The target was a VRR-NUC domain-containing protein from Enterococcus raffinosus. Its binding site combined helices, strands and loops, with hydrophobic side chains lying among several glutamates.

Target sequence: MQIETRKEGATSGDLRKLLENYGGLCWKVDSDAGVPDRFCGLPGWSFFAEVKKQGEEPRPLQRKQIERLHLLGLDAFSIAGKSGLEEFEQEYLANRFEKKEKTEVRLLDYPD

The binder was an antibody Fv, with heavy (HC) and light (LC) chains each numbered sequentially: VH: QVQLRESGPGLVKPSQTLSLTCTVSGDSITNLYYYWNWIRQRPGRGLEWIGYIGVNGIIKYNPSLRSRIAISLETAKNQLSLRLSSVSAADTAIYYCARMKLDFEPFRPLNRIDFWGQGTLVTVSS VL: DIQMTQSPSSLSASVGDRVTITCRASHNVGRNLNWYQQKPGKAPKLLIYAASKLQSGVPSRFSGSGSRTDFTLTISSLQPEDFAAYYCQQGSNLPYTFGQGTRLEIK

Here is the predicted structure of the unmutated complex.
Amino acid sequence: MQIETRKEGATSGDLRKLLENYGGLCWKVDSDAGVPDRFCGLPGWSFFAEVKKQGEEPRPLQRKQIERLHLLGLDAFSIAGKSGLEEFEQEYLANRFEKKEKTEVRLLDYPD
Amino acid sequence: QVQLRESGPGLVKPSQTLSLTCTVSGDSITNLYYYWNWIRQRPGRGLEWIGYIGVNGIIKYNPSLRSRIAISLETAKNQLSLRLSSVSAADTAIYYCARMKLDFEPFRPLNRIDFWGQGTLVTVSS
Amino acid sequence: DIQMTQSPSSLSASVGDRVTITCRASHNVGRNLNWYQQKPGKAPKLLIYAASKLQSGVPSRFSGSGSRTDFTLTISSLQPEDFAAYYCQQGSNLPYTFGQGTRLEIK
């Protein structure tokens, strides 16, 4: 199924789900060219982020905007692929925040 | 060539304030890519980061010392300073000022302390 | 705070030896790991940054490797001027923290 192949690549939706697992949020923002298109928050911490394909680097304008944000003391990340999301989690989330536990809700397979 | 030199009293009495100045030559402390650090080395305890300041107004302190530290820049003299209040014998150390450079690879925040001053010994004693 | 543990604490070696020093972080620091050399009575000097990048002016016999929690500094052929203390330092989380150091002594 083509949708499943597309979803195995890292997406901004995967970033949102990851952050939600740590009690965070991730909003799409419409801003100037090159600015990361997600604004994300966790308790006491906010940052800009974008998810790129595995092996992809930010374009020159994106690189410049990320650097400008950092020079202002604002965090911004360009996260490449599934491996990039895993490294981001391990470096920035797992050490600092508690992962949420799922609440199980059982549903019957047969509609009545 | 950038050079950093610490200066200040070598002896401070307990409960007083330790004051140090670091003079930077060969570079401007107003460069946006640099943060200016204080680091100390206590006998037998190794290296301890105290804090940093950038010209952009960002200041960060080691939480273990935060209530006693003040770091500032005096840009007209190309200097940074450290004040550490209410000192005790545990504050006896060699104090270094140091330049930290920001790096971005691959577009994640990285840093390195690429130049250190020679260090100045401060002894806290009655 | 992220604890940085170096092994060994001290090491005796001869000129020409290959020397390996390890550094373990208590938490994932990515590649934000630096190595410093300190000679007696002197300030630390940066050798390696970003885990594996050689600082300008540092001889190529020094190299670094590793990521996440386990890092290695290697001196491929020890020279007389390399007898010193070596420190790793993480730059990922505040406060920045250093390993306890490794003393490299002449055998």
């Amino acid at each position: 199924m083509q949708i499943e192949t597309r979803k195995e690549g890292a997406t901004s939706g995967d970033l949102r789900k990851l952050l939600e697992n740590y009690g965070g949020l991730c909003w799409k923002v419409d801003s100037d060219a090159g600015v990361p298109d997600r604004f994300c928050g966790l308790p006491g911490w906010s940052f800009f982020a974008e998810v790129k394909k595995q092996g992809e680097e930010p374009r020159p304008l994106q690189r410049k905007q990320i650097e400008r944000l950092h020079l202002l003391g604002l965090d911004a990340f360009s996260i490449a692929g599934k491996s990039g999301l895993e490294e981001f989690e391990q470096e920035y989330l797992a050490n600092r925040f508690e992962k949420k536990e799922k609440t199980e809700v059982r549903l019957l397979d047969y509609p009545d | 060539q950038v050079q950093l030199r610490e200066s200040g009293p070598g002896l401070v009495k307990p409960s007083q304030t330790l004051s140090l100045t670091c003079t930077v030559s060969g570079d401007s402390i107003t460069n946006l890519y640099y943060y200016w650090n204080w680091i100390r080395q206590r006998p037998g305890r190794g290296l301890e980061w105290i804090g940093y300041i950038g010209v952009n107004g960002i200041i960060k302190y080691n939480p273990s010392l935060r209530s006693r530290i003040a770091i500032s820049l005096e840009t007209a003299k190309n200097q940074l300073s450290l004040r550490l209040s209410s000192v005790s014998a545990a504050d006896t150390a060699i104090y270094y000022c140091a330049r930290m450079k920001l790096d971005f690879e691959p577009f994640r925040p990285l840093n390195r302390i690429d130049f250190w001053g020679q260090g100045t010994l401060v002894t806290v004693s009655s | 705070d992220i604890q940085m543990t170096q092994s060994p604490s001290s090491l005796s070696a001869s000129v020409g030896d290959r020397v390996t020093i390890t550094c373990r972080a208590s938490h994932n620091v990515g590649r934000n790991l630096n190595w410093y050399q300190q000679k007696p009575g002197k300030a630390p000097k940066l050798l390696i940054y970003a885990a594996s990048k050689l600082q300008s002016g540092v001889p190529s016999r020094f190299s670094g490797s590793g990521s996440r929690t386990d890092f290695t500094l290697t001196i491929s052929s020890l020279q007389p001027e390399d007898f010193a203390a070596y420190y790793c330092q993480q730059g990922s989380n505040l406060p920045y923290t250093f390993g306890q150091g490794t003393r490299l002594e002449i055998k």

All structures and binding effects described here were computed, not measured. Initially, the HC loops lay against target P58, E67, H70, L71 and F77 and reached E91, while the LC met target E87, Q90, E91, N95 and R96. Each trial modified the best design so far, called the reference.

After HC I58V and F107M in trial 1, the binder was predicted to hold the target far more tightly. In CDR-H3, the phenylalanine had rested on target P58, whereas the flexible methionine also reached R63 and I66. HC V58, in CDR-H2, only grazed target G73, and LC S92 and N93 gained contacts with target E91. The pair, whose effects could not be separated, entered the reference.

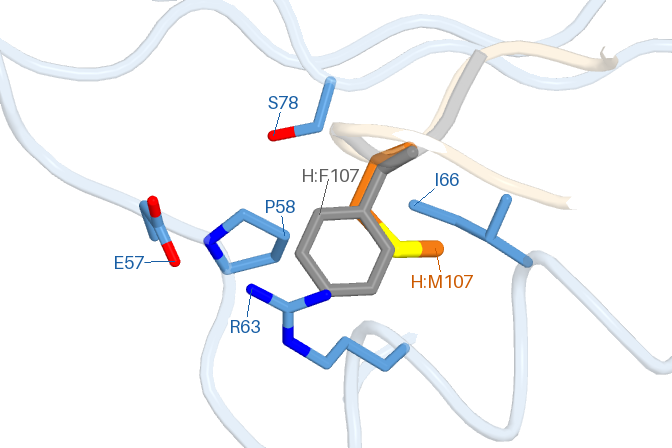
HC F107M is shown with target P58, R63 and I66, with the old side chain gray, the new one orange and target residues blue. Dashes in these pictures mark polar contacts in a single prediction; some don't hold up in repeat predictions, and the text doesn't count them.

In trial 2, HC P109Y with LC G30K and S92Y was predicted to weaken binding greatly. HC P109 had lain against target H70 and F77, while LC G30 skirted target E91 and LC S92 hydrogen-bonded to it. The larger side chains may have crowded the interface, but no reliable pose emerged to show this.

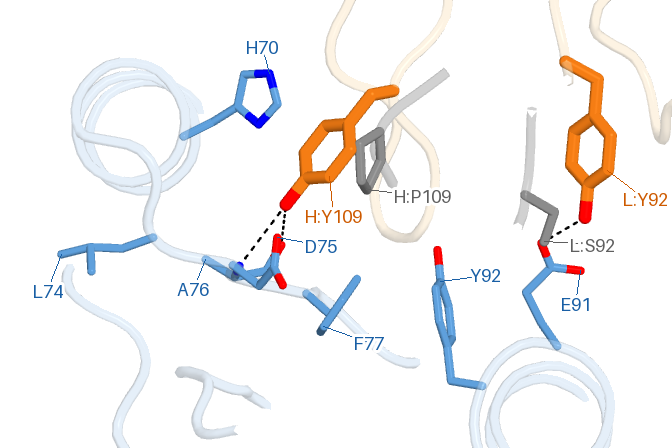
HC P109Y and LC S92Y are shown with target H70, F77, E91 and Y92.

With HC N56R and R108L, trial 3 gave a much weaker predicted hold. HC N56 had hydrogen-bonded to the backbone of target L71, and HC R108 had formed a salt bridge with target E91. The variant could not be placed with confidence, and neither substitution could be singled out.

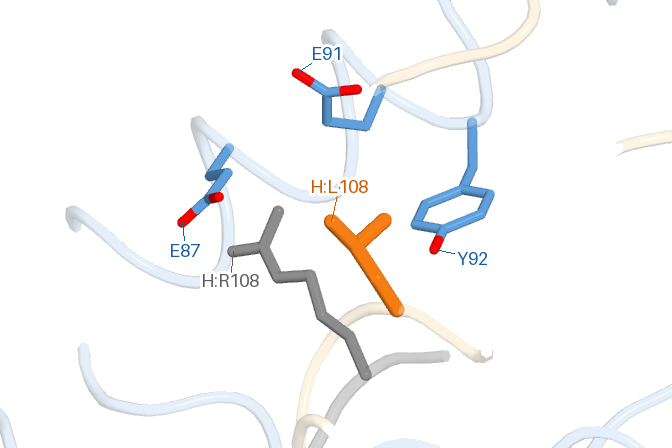
HC R108L is shown with target E87, E91 and Y92.

Relative to the reference, HC P109A with LC N28S and S92T in trial 4 seemed to disfavor the modelled complex. The alanine kept target H70 but lost F77. The LC replacements still touched the target, but without the former hydrogen bonds to its E87 and E91. Any of these losses could have mattered.

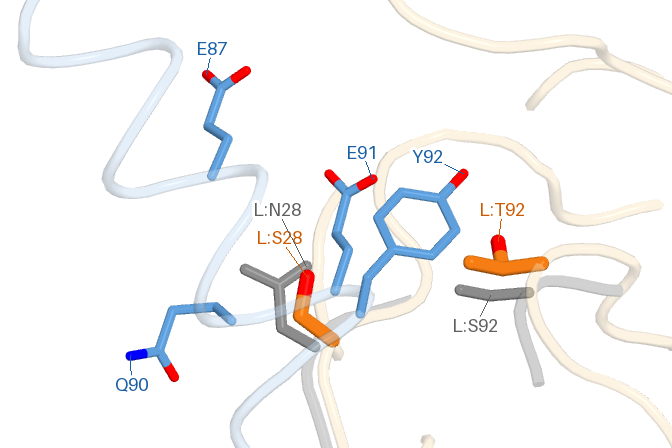
LC N28S and S92T are shown with target E87, Q90, E91 and Y92.

After HC P106G in trial 5, the predicted grip was about unchanged. Neither residue made steady contact with the target, although HC M107 now touched target S78 and HC R108 touched Y92. The proline was retained.

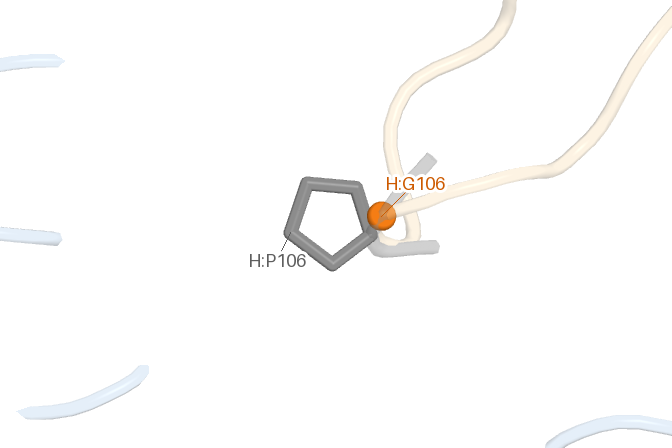
HC P106G is shown, with no target residue close enough to draw.

In trial 6, HC V58I and M107F with LC S92G were predicted to weaken binding severely, and no dependable pose was found. The HC substitutions restored the starting residues, giving up the methionine's wider reach. The variant thus differed from the start only by LC S92G, suggesting that this CDR-L3 serine, which had bonded to target E91 in the reference, helped to seat the binder.

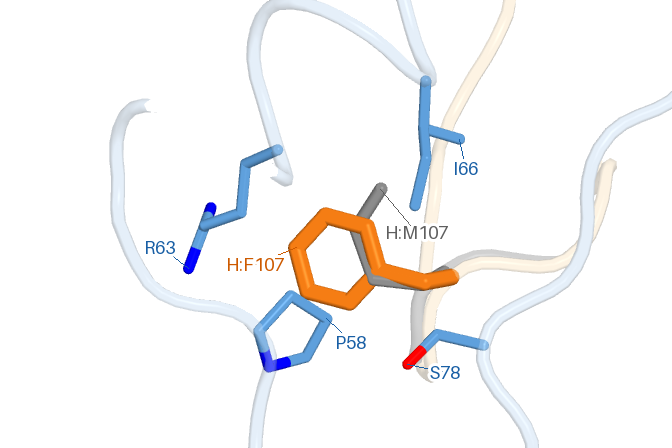
HC M107F is shown with target P58, R63, I66 and S78.

With LC N28R in trial 7, the target was expected to be held more tightly. The CDR-L1 asparagine had hydrogen-bonded to target E87. Arginine formed salt bridges with E86 and E87 while still lying against Q90, so a long, positive side chain apparently suited this acidic patch. It joined the reference.

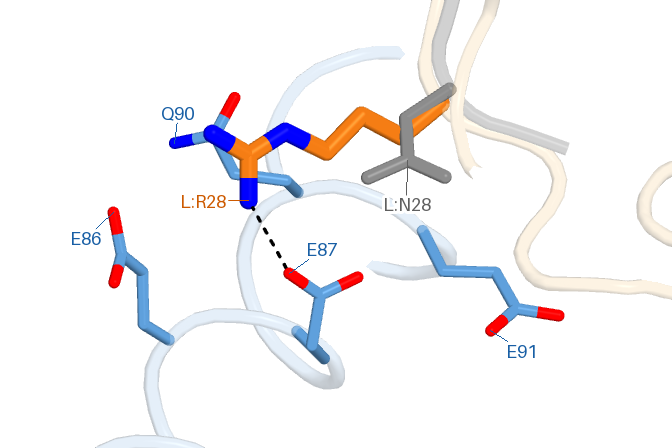
LC N28R is shown with target E86, E87, Q90 and E91.

In trial 8, LC N93D appeared strongly to disfavor the computed complex. The asparagine had hydrogen-bonded to the backbone of target E91. Aspartate is similar in size, but cannot donate a side-chain hydrogen bond and would bring negative charge near a glutamate. This explanation was plausible, though no trustworthy pose was available to support it.

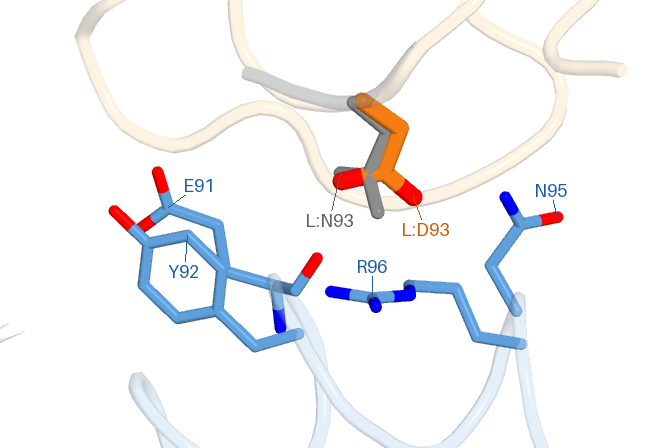
LC N93D, laid onto the earlier pose, is shown with target E91, Y92, N95 and R96.

After HC R108G in trial 9, the binder was predicted to hold on more tightly. The salt bridge to target E91 disappeared, and glycine only brushed F77 and Y92. However, HC P106 now lay against target S78 and formed a backbone-to-backbone hydrogen bond with it, and HC M107 reached target I79. Glycine probably let CDR-H3 settle against this strand, outweighing the lost bridge and lost contacts of HC P109 with target F77 and LC R68 with E87. It was carried forward.

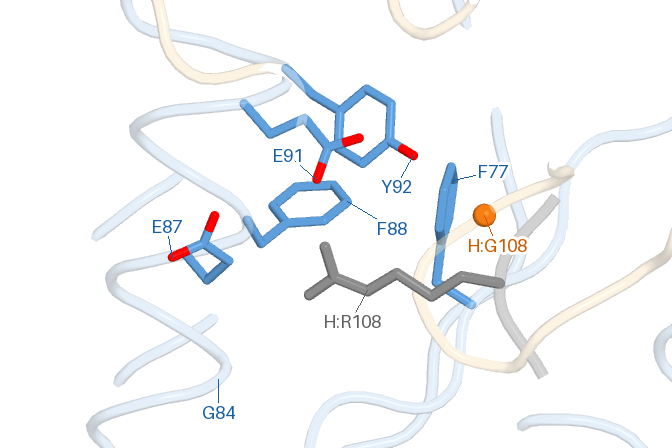
HC R108G is shown with target F77, E91 and Y92.

In trial 10, HC V58H with LC V29Y was predicted to weaken binding. Valine had fitted against target G73, whereas histidine only skimmed H70, L71 and G73. The tyrosine lay loosely near target Q90 and N95. LC R31 gained a salt bridge to target E91 and LC R28 a bond to N95, but HC Y33 lost target L71 and LC H27 lost N95. The added bulk may have shifted the binder.

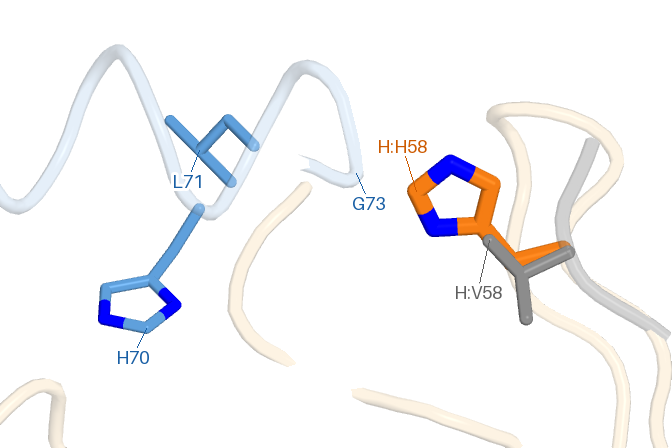
HC V58H is shown with target H70, L71 and G73, with the old binder laid onto the new pose.

With HC F104D in trial 11, the expected hold was looser. The CDR-H3 ring had covered target E67, H70 and L71. Aspartate hydrogen-bonded to H70 but lost L71 and placed its charge beside E67, while HC P106 lost its packing against target S78. A polar bond was apparently a poor exchange for a broad nonpolar surface.

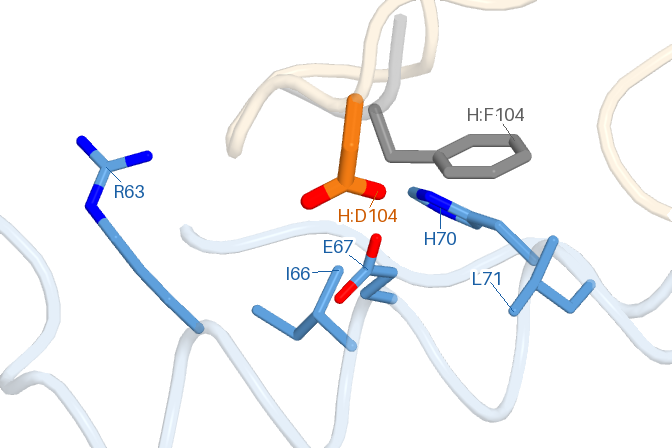
HC F104D is shown with target E67, H70 and L71.

Relative to the reference, HC F104P and P106S in trial 12 seemed to disfavor the modelled complex greatly. Neither new residue touched the target steadily, so their contacts with the helix around H70 and the strand at S78 were gone. HC L32 did reach target L71, but the loop had probably lost its fit.

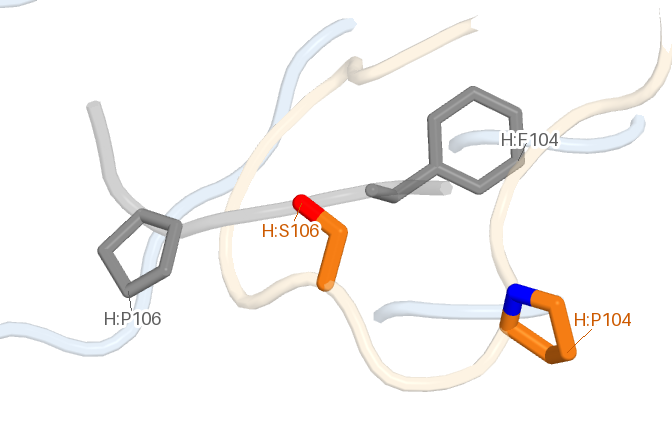
HC F104P and P106S are shown with the old binder laid onto the new pose and no target residue close enough to draw.

After HC Y33H, G54N and P106G in trial 13, the predicted grip was tighter. In CDR-H1, histidine kept the hydrogen bond to target E67 but gave up L71, which HC Y35 now touched while bonding to the backbone of target H70. HC N54 added a hydrogen bond to the target L71 backbone, where glycine had made no steady contact. HC G106 only grazed target P58 and S78. P106G had been neutral in an earlier background, hinting that the gain lay in the other substitutions, but all three were adopted together.

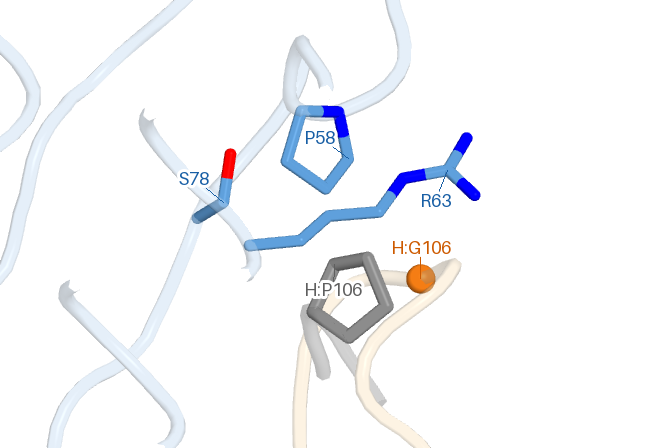
HC P106G is shown with target P58, R63 and S78.

In trial 14, HC F104R with LC G30L and S92G was predicted to weaken binding sharply, leaving no credible pose. The variant removed both the ring covering target I66, E67 and H70 and the hydroxyl bonded to target E91, while adding bulk near E91. The cause could not be isolated.

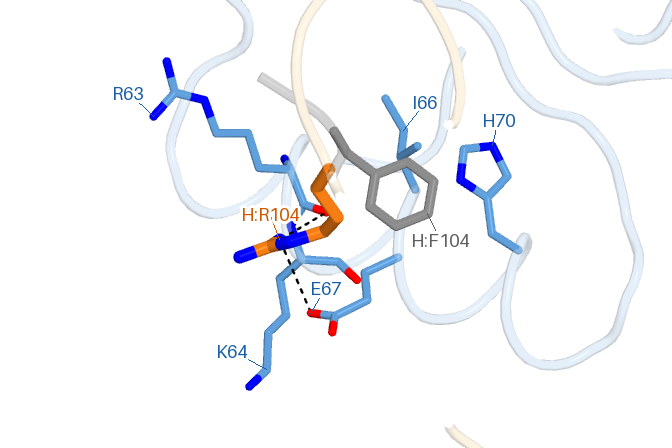
HC F104R is shown with target I66, E67 and H70.

With HC F104K and G108T and LC R28D in trial 15, the target was expected to be held far more weakly. Again the pose was uncertain. Losing the ring, restricting the loop and replacing the arginine paired with target E87 by a like-charged aspartate were all plausible causes.

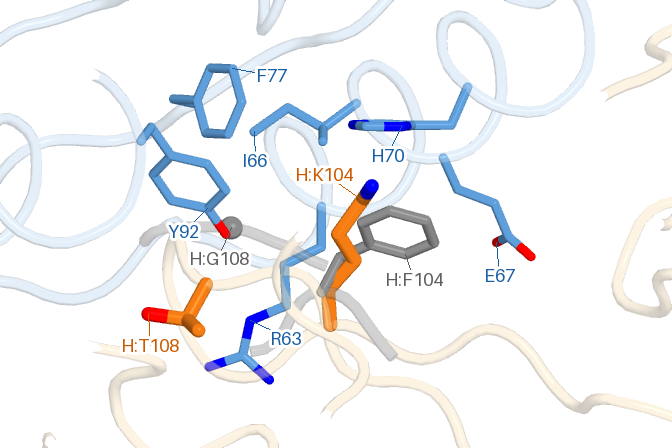
HC F104K and G108T, laid onto the earlier pose, are shown with target E67, H70, F77 and Y92.

In trial 16, HC E105Y seemed to leave the computed complex about as favorable as before. Both side chains made only glancing contact with target E57, P58 and R63, so the glutamate stayed.

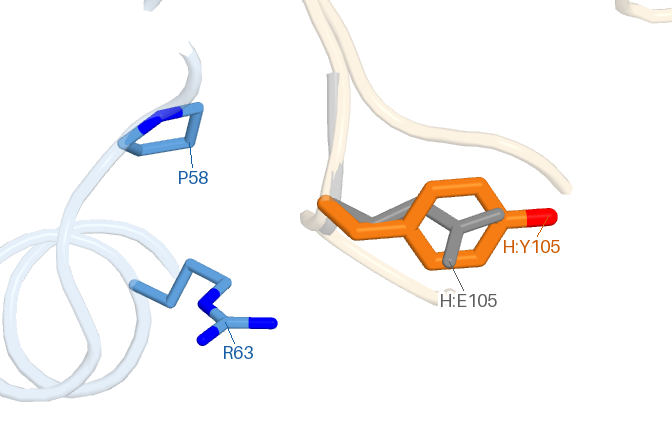
HC E105Y is shown with target P58 and R63.

The best design came from trial 13 and was predicted to bind far better than the start, with a confidently modelled interface. It carried HC Y33H, G54N, I58V, P106G, F107M and R108G, together with LC N28R.

Final sequence: VH: QVQLRESGPGLVKPSQTLSLTCTVSGDSITNLHYYWNWIRQRPGRGLEWIGYINVNGVIKYNPSLRSRIAISLETAKNQLSLRLSSVSAADTAIYYCARMKLDFEGMGPLNRIDFWGQGTLVTVSS VL: DIQMTQSPSSLSASVGDRVTITCRASHRVGRNLNWYQQKPGKAPKLLIYAASKLQSGVPSRFSGSGSRTDFTLTISSLQPEDFAAYYCQQGSNLPYTFGQGTRLEIK

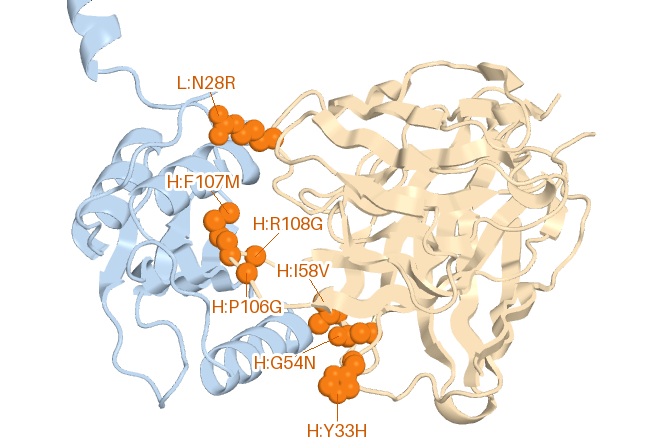
The final complex is shown with the target pale blue, the binder pale orange and the side chains that differ from the start as orange spheres.

The predictions favored an aromatic ring at HC 104 over target I66, E67 and H70, with HC P109 beside H70. They also favored glycine at HC 108 next to a flexible, nonpolar HC M107, which ended against target I79, F88 and Y92 and bonded to the S78 backbone. Hydrogen-bonding side chains at HC 33, 35, 54 and 56 accompanied the best predicted fit, meeting target E67 and the backbone of H70 and L71.

The target's acidic stretch from E86 to E91 was best matched by arginine at LC 28, supported by framework LC R68, and by small, neutral hydrogen-bond donors at LC 92 and 93. The predictions argued against negative charge at LC 93 or HC 104 and, less certainly, against bulk at HC 58, HC 109 or LC 92. They did not favor every salt bridge, since giving up the one at HC 108 improved the modelled fit.